Side-chain changes in a nanobody against a Pseudomonas histidine kinase

Target, Pseudomonas histidine kinase: MSQEIQEPVGLRVLLVEDDATLRMLTTEVIEELDHQVTAVASAEAALELLPQREHDVLFTDIGLGGMSGIELTRRALAMDPTLRIVVASGYAFEREPGMEARVGVLIKPYDLNKIRQALADVQR

Starting nanobody, numbered sequentially along the chain: AVQLQASGGGFVQPGGSLRLSCAASGFAISNYGMGWFRQAPGKEREFVSYIRKTGGTTYYEDSVKGRFTISRDNSKNTVYLQMNSLRAEDTATYYCAAYPSLVVSSNAFDYWGQGTQVTVSS

A model of the two together, with the target as the first chain:
């Protein structure tokens, strides 16, 4: 008999990153973890996709060229209270009250193991 | 010594084609994701295309999607960029680079070639 800690697999991730190189590298890492990725370059593009309810996780950088990832997070949670969110940041920031279980913060730089952990943490 | 030797650039008219090659020495590309980047004078280096070390999955910058094709031949330790339907905007020095780890940063690519010039002009 054994007990297993279940890590999430097969998540549908909406990735928001305006830097094309980072968007491509992050996509590769998330797909290496056996998830599906839809990647967009702006918060505005992400907001057009979120109403379809086809994603389990929003993975967004804070520093987007237009609307910030923090503002995107606020709007996304207002649209879908069940959505889980990972925010990639160069610095720690204070989450809004009530967000702590659904919004993880991933501090740059990160690798496959840090992304795996961030995705697992927001799915508990 | 580790080197990436990019070649195959040149002068071409709009609508033409070129095939770039990037031959690696001192390491096996089978252990790396491989990418192409380009830099026009006075501009920052920008991503063009990338191919994973396994599985053959490829990625393209939007302006080149459908026109450029990245491929690899691990037995020749070489990565290629087939460039079709070339436009004046594709004029740049093209660089290949190797990605050894799954660290996400702007500095994640370790080895860089010296580049090969592509000039598209009528």
């Amino acid at each position: 008999m054994s007990q297993e800690i279940q890590e999430p697999v097969g998540l549908r991730v909406l990735l928001v990153e305006d830097d094309a190189t980072l968007r491509m590298l992050t996509t590769e890492v998330i797909e290496e973890l056996d998830h599906q990725v839809t990647a967009v370059a702006s918060a505005e593009a992400a907001l057009e996709l979120l109403p379809q309810r086809e994603h389990d996780v929003l993975f967004t950088d804070i520093g987007l060229g237009g609307m910030s990832g923090i503002e995107l997070t606020r709007r996304a949670l207002a649209m879908d209270p069940t959505l889980r969110i990972v925010v990639a940041s160069g610095y720690a920031f204070e989450r809004e009250p009530g967000m702590e279980a659904r919004v993880g913060v991933l501090i740059k730089p990160y690798d496959l193991n840090k992304i795996r952990q961030a995705l697992a943490d927001v799915q508990r | 010594a580790v080197q990436l030797q990019a070649s195959g650039g040149g002068f071409v008219q709009p609508g033409g084609s070129l095939r770039l090659s990037c031959a690696a020495s001192g390491f096996a590309i089978s252990n790396y994701g491989m990418g192409w980047f380009r830099q026009a004078p006075g501009k920052e280096r920008e991503f063009v295309s990338y191919i994973r070390k396994t599985g053959g999955t490829t990625y393209y910058e939007d302006s080149v999607k459908g026109r450029f094709t990245i491929s690899r031949d691990n037995s020749k330790n070489t990565v290629y960029l087939q460039m079709n339907s070339l436009r004046a905007e594709d004029t740049a020095t093209y660089y290949c680079a190797a990605y050894p780890s799954l660290v996400v940063s702007s500095n994640a690519f370790d080895y860089w070639g010296q580049g090969t010039q592509v000039t598209v002009s009528s």

All structures and binding outcomes here are computed predictions, not lab measurements.

1. The V103N variant is set against the starting design, our first reference, and its predicted binding is weaker. Val103, in CDR3, only grazes the target's Leu25, Tyr110 and Asp111. The variant has no reliable pose, and such light contacts hardly explain the loss, though asparagine may support the loop's shape less well than a branched hydrophobic residue.

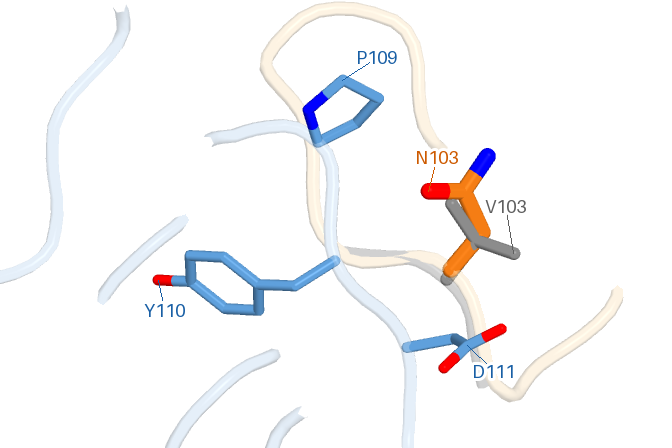
V103N, with the old side chain gray, the new one orange, and target residues Pro109, Tyr110 and Asp111 blue. In every panel, a dashed line is a polar contact in that particular model; a bond that most other predictions lack is treated as absent in the text.

2. Here is the call for R52N+V104F: predicted binding is sharply down. In CDR2, Arg52 lies against the target's Glu28 and forms a salt bridge with its Glu31. In CDR3, Val104 nestles among target Leu25, Thr26 and Tyr110, with a backbone hydrogen bond to Tyr110. The variant cannot be placed confidently, and either the lost charge or the added bulk could be responsible.

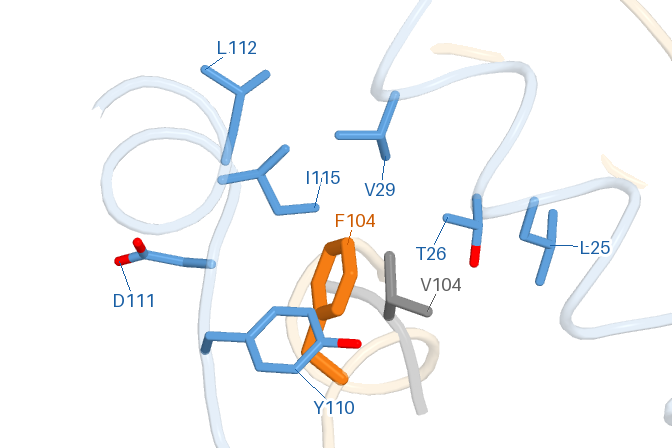
V104F among target residues including Leu25, Thr26, Val29 and Tyr110.

3. For Y59L, the computed result is a loss of binding relative to the reference. Tyr59 in CDR2 rests on the target's Met24 and Thr27 and hydrogen-bonds to its Glu31. Leucine is shorter and has no hydroxyl, so it probably cannot do both jobs, although there is no dependable pose to confirm that.

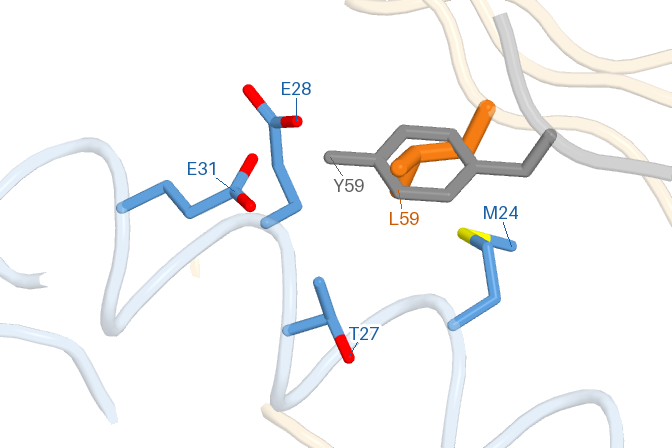
Y59L beside target Met24, Thr27, Glu28 and Glu31.

4. With the reference as the baseline, R52H+V104F greatly lowers predicted affinity. Histidine, shorter than arginine and mostly neutral, is a poor substitute in the salt bridge to target Glu31, while phenylalanine may crowd the site near target Leu25 and Tyr110. No clear binding mode emerges, and since position 52 again changes alongside 104, their effects cannot be separated.

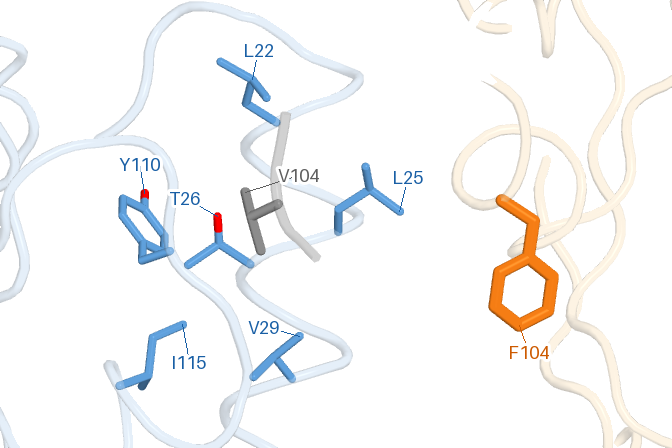
V104F laid onto the earlier design's pose, with target residues including Leu25, Thr26 and Tyr110.

5. Set against the reference, S101G is predicted to bind better, and it becomes the new reference. Neither serine nor glycine keeps a steady hold on the target from this CDR3 position. Elsewhere, the binder's Tyr50 gains contact with target Leu25, while binder Leu102 eases off target Val29 and Leu112. Glycine may let the loop settle more comfortably, but the contacts alone do not explain the gain.

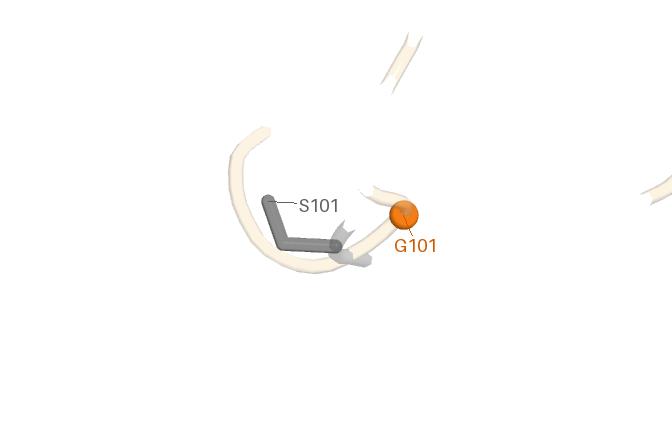
S101G, with no target residue near enough to be drawn.

6. The call for S105N is that predicted binding is flat, so serine stays. Both side chains merely brush the target's Leu22, Leu25 and Pro109 from CDR3. Exchanging one small polar residue for another at such a loose contact seems to matter little.

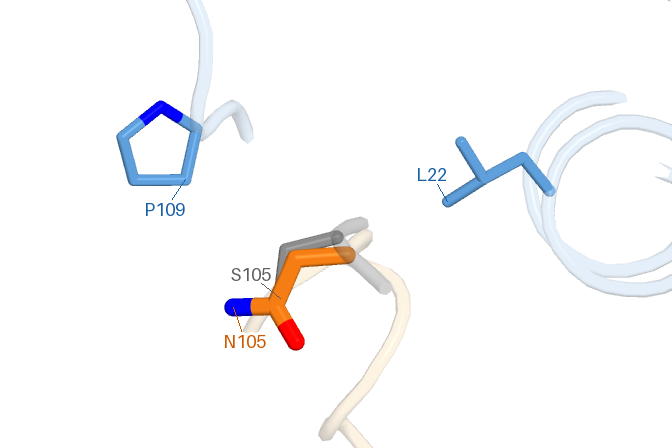
S105N near target Leu22 and Pro109.

7. For Y59I+F109H, the result is a large loss in predicted binding. In the reference, the binder's Tyr59 leans on target Met24, and Phe109 in CDR3 covers target Thr21 and Leu25. Isoleucine removes one aromatic ring and histidine makes the other smaller and more polar. That plausibly leaves this helical surface less well covered, but the pose is uncertain and neither change can be singled out.

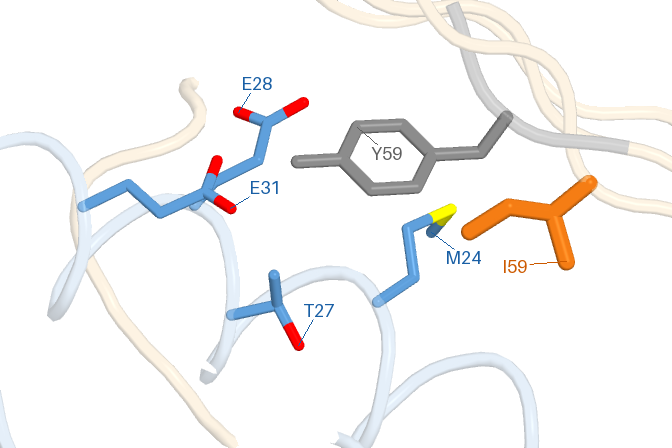
Y59I with target Met24, Thr27, Glu28 and Glu31.

8. Relative to the reference, Y99F steeply lowers modelled affinity. Tyr99 in CDR3 sits against the target's Leu25, and removing just its hydroxyl leaves no trustworthy pose. The contacts do not account for this, since phenylalanine should pack similarly. One possibility is that this position needs a polar tip because the target's Glu28 is nearby.

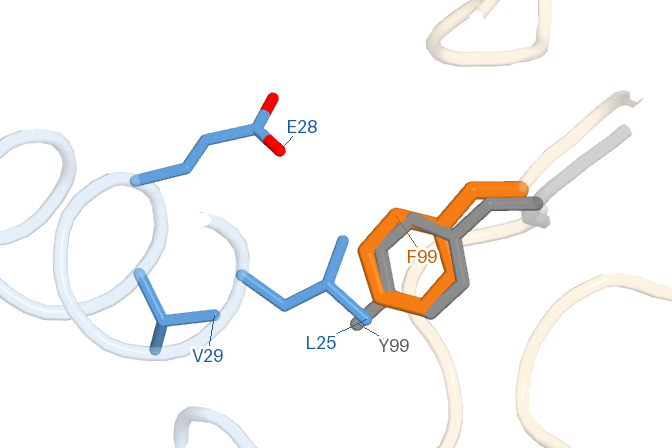
Y99F next to target Leu25, Glu28 and Val29.

9. The Y59S+F109M variant is compared with the reference, and its computed binding is inferior. The binder's Ser59 scarcely reaches target Met24, and its Met109 gives up target Thr21 and only skims Leu25. Binder Tyr50 also loses its contact with target Leu25 and its hydrogen bond to Glu28. Replacing both rings appears to loosen the grip on the helix, though each change's share is unknown.

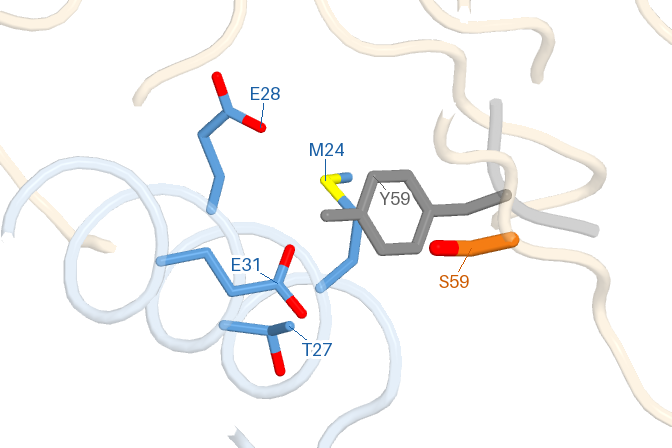
Y59S alongside target Met24, Thr27, Glu28 and Glu31.

10. Here is the call for L102V+V104Y: predicted binding is down. Position 102 in CDR3 touches the target only lightly before and after. Tyr104, however, trades valine's contacts with target Leu25, Thr26 and Tyr110, backbone hydrogen bond included, for contact with target Pro109. CDR2 also rearranges around target Glu28 and Glu31: binder Arg52 and Tyr59 gain hydrogen bonds, while Tyr50 loses its own and Arg52 its salt bridge.

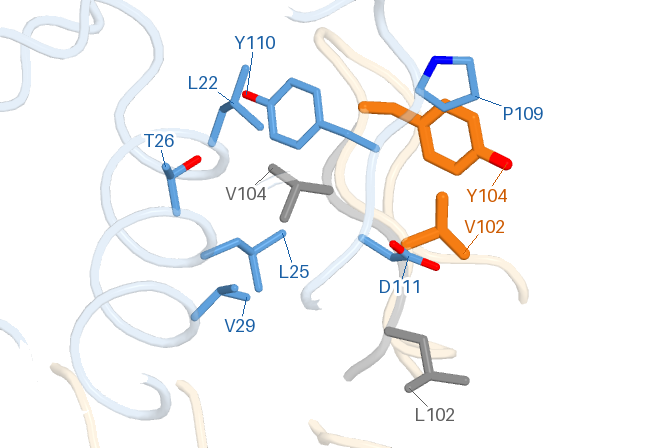
L102V+V104Y with target residues including Leu25, Thr26, Pro109 and Tyr110.

11. For V104Y alone, the predicted result is also a loss, so this change is harmful without L102V. The tyrosine makes only glancing contact with target Pro109, and valine's packing and backbone bond to target Tyr110 are gone. The binder's Tyr50 again loses its hydrogen bond to target Glu28. The likely reading is that the ring is too large for the space valine occupies.

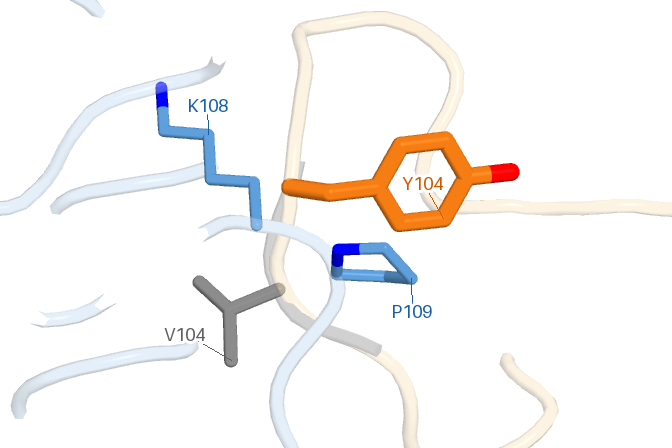
V104Y, with the old binder laid onto the new pose, near target Lys108 and Pro109.

12. With the reference as the baseline, V103I leaves expected affinity where it is, and valine is kept. In this background, both residues rest against the target's Pro109. Isoleucine preserves valine's branched, hydrophobic character, which asparagine does not, but its extra carbon finds no new partner.

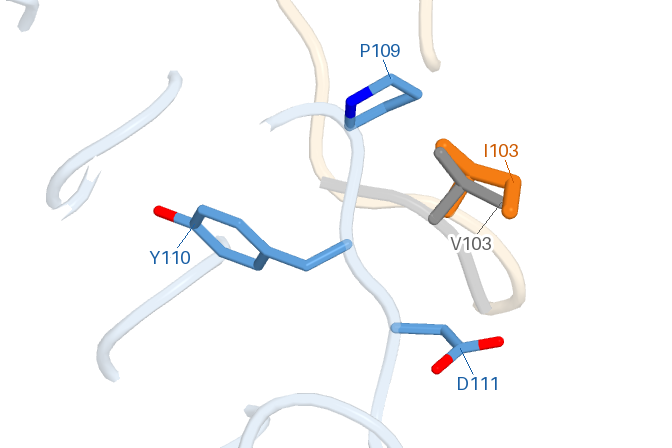
V103I beside target Pro109, Tyr110 and Asp111.

13. Set against the reference, V103S+F109S is predicted to bind far more weakly. The change at 103 removes the valine lying on target Pro109, and the other removes the ring covering target Thr21 and Leu25. Small polar serines are unlikely to replace either hydrophobic contact. The variant finds no convincing pose, and the loss cannot be divided between the changes.

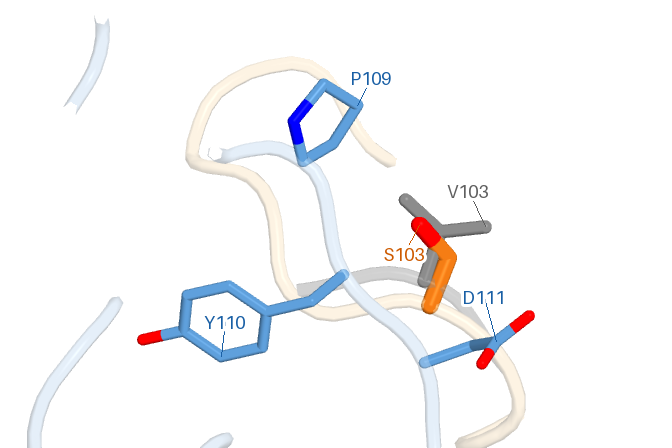
V103S with target Pro109, Tyr110 and Asp111.

14. The call for S105Y is that modelled binding is level, and the reference stands. Even a large ring here only grazes the target's Leu22, Leu25 and Pro109. Elsewhere, binder Arg52 hydrogen-bonds to the backbone of target Glu28, and binder Tyr59 engages Glu28 and Glu31, while binder Val104 slips off target Thr26. These shifts bring no net benefit, and position 105 looks tolerant.

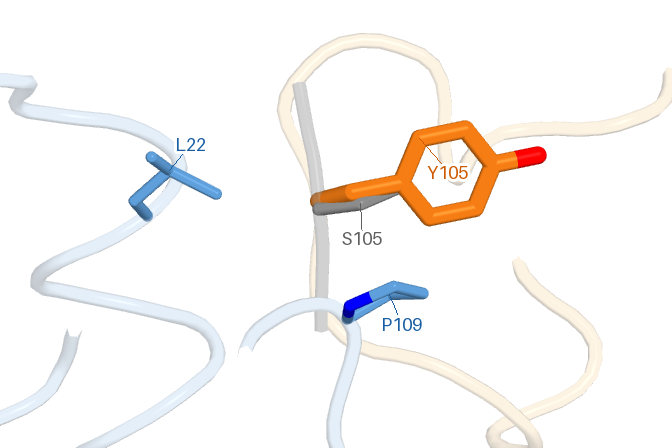
S105Y near target Leu22 and Pro109.

15. For T57K+S106R, the result is a predicted gain in binding, and both changes join S101G in the reference. Thr57 in CDR2 has no lasting contact, whereas lysine forms a salt bridge with target Glu31. Ser106 in CDR3 just brushes target Leu22, whereas arginine lies against it and pairs with target Asp19. Binder Tyr59 gains a hydrogen bond to Glu31, and binder Tyr50 leaves target Leu25. Long, positive side chains apparently reach acids that short ones cannot, though neither change is tested alone.

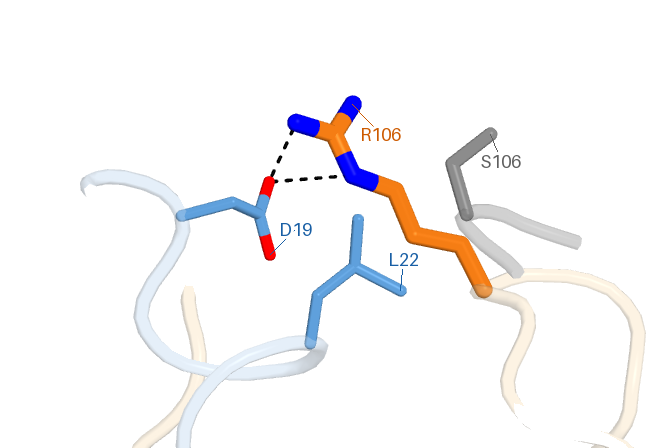
S106R with target Asp19 and Leu22.

16. Against this new baseline, V104F greatly lowers predicted affinity. Phenylalanine keeps valine's contacts with target Leu25, Val29 and Tyr110 and adds Asp111 and Ile115, but loses Thr26 and the backbone hydrogen bond to Tyr110. The binder's Arg106 also comes off target Leu22. The ring probably props the loop away from the target's backbone, a cost that the extra side-chain contacts do not repay.

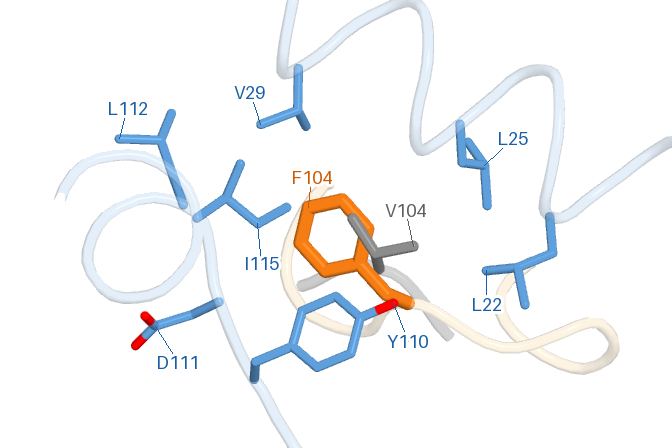
V104F among target residues including Leu25, Val29, Tyr110, Asp111 and Ile115.

17. The Y99R variant is set against the reference, and its predicted binding is superior, so it is carried forward. Arginine keeps the contact with target Leu25 and adds a salt bridge to target Glu28. Binder Leu102 gains contact with target Val29, while binder Tyr50 loses its hydrogen bond to Glu28 and binder Arg52 its salt bridge to Glu31. Together with Y99F, this suggests that position 99 needs a nonpolar stretch for the leucine and a polar, preferably positive, end for the glutamate.

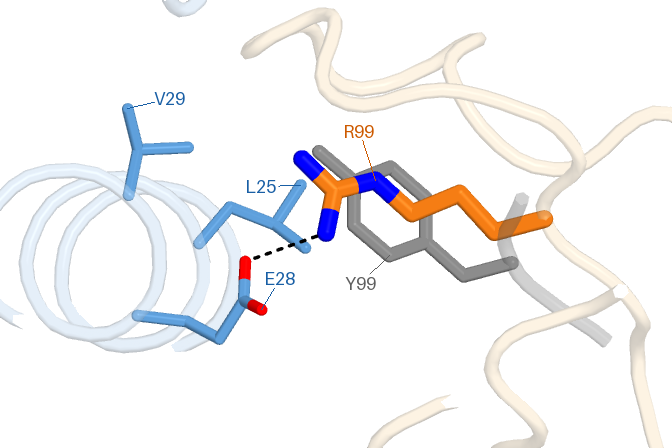
Y99R next to target Leu25, Glu28 and Val29.

18. Here is the call for L102I: predicted binding is flat, so leucine stays. Leucine contacts the target's Val29 and Leu112. Isoleucine exchanges Val29 for target Asp111, keeps Leu112 and adds a backbone hydrogen bond to it. The two arrangements seem to be worth about the same.

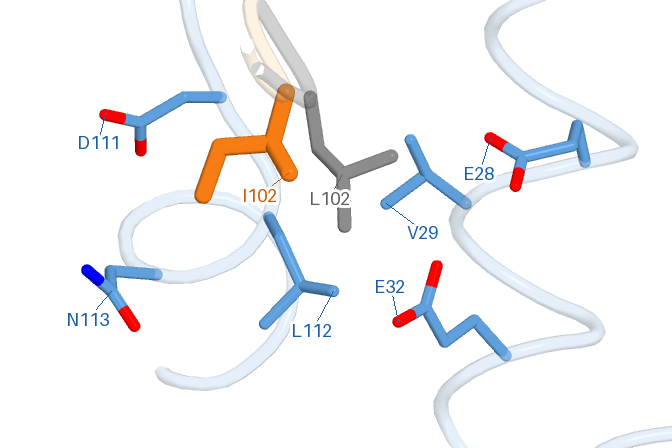
L102I with target residues including Val29, Asp111 and Leu112.

The best design overall is T57K+Y99R+S101G+S106R. It is predicted to bind far better than the starting nanobody, with moderate confidence in the modelled interface.

Final sequence: AVQLQASGGGFVQPGGSLRLSCAASGFAISNYGMGWFRQAPGKEREFVSYIRKTGGKTYYEDSVKGRFTISRDNSKNTVYLQMNSLRAEDTATYYCAARPGLVVSRNAFDYWGQGTQVTVSS

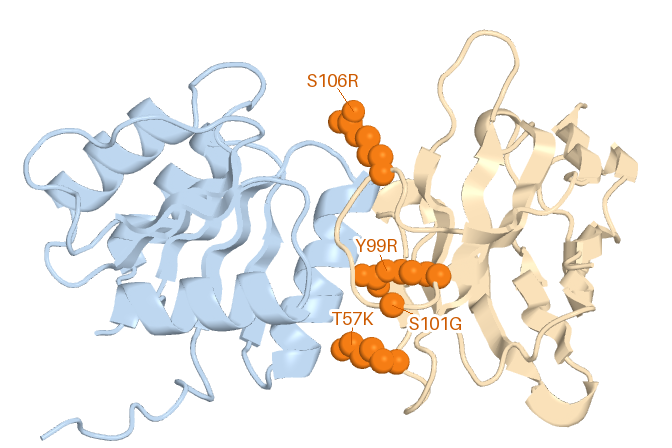
The whole final complex, with the target pale blue, the binder pale orange, and side chains that differ from the start as orange spheres.

The predictions favor a binder that covers the target's helical patch at Thr21, Met24 and Leu25 with aromatic side chains. Here these are the framework's Phe37 and Phe47, Tyr50 and Tyr59 in CDR2, and Phe109 in CDR3. They also favor a compact valine at binder position 104, which fits against target Leu25 and Thr26 while its backbone pairs with target Tyr110. Nearby in the binder, leucine or isoleucine suits 102, valine or isoleucine suits 103, glycine is preferred to serine at 101, and 105 accepts each residue tried.

Around that core, the predictions favor long, positive side chains facing the target's acids. In the final model, binder Lys57 pairs with target Glu31, Arg99 with Glu28, Arg106 with Asp19, and Arg52 with Glu28 and Glu32. The things to avoid in the binder are an aromatic ring at 104, a purely nonpolar ring at 99, and asparagine at 103. Replacing Tyr59 with a smaller residue is also disfavored, and every variant that replaces Arg52 or Phe109 fares worse, although those two are only ever changed alongside another position.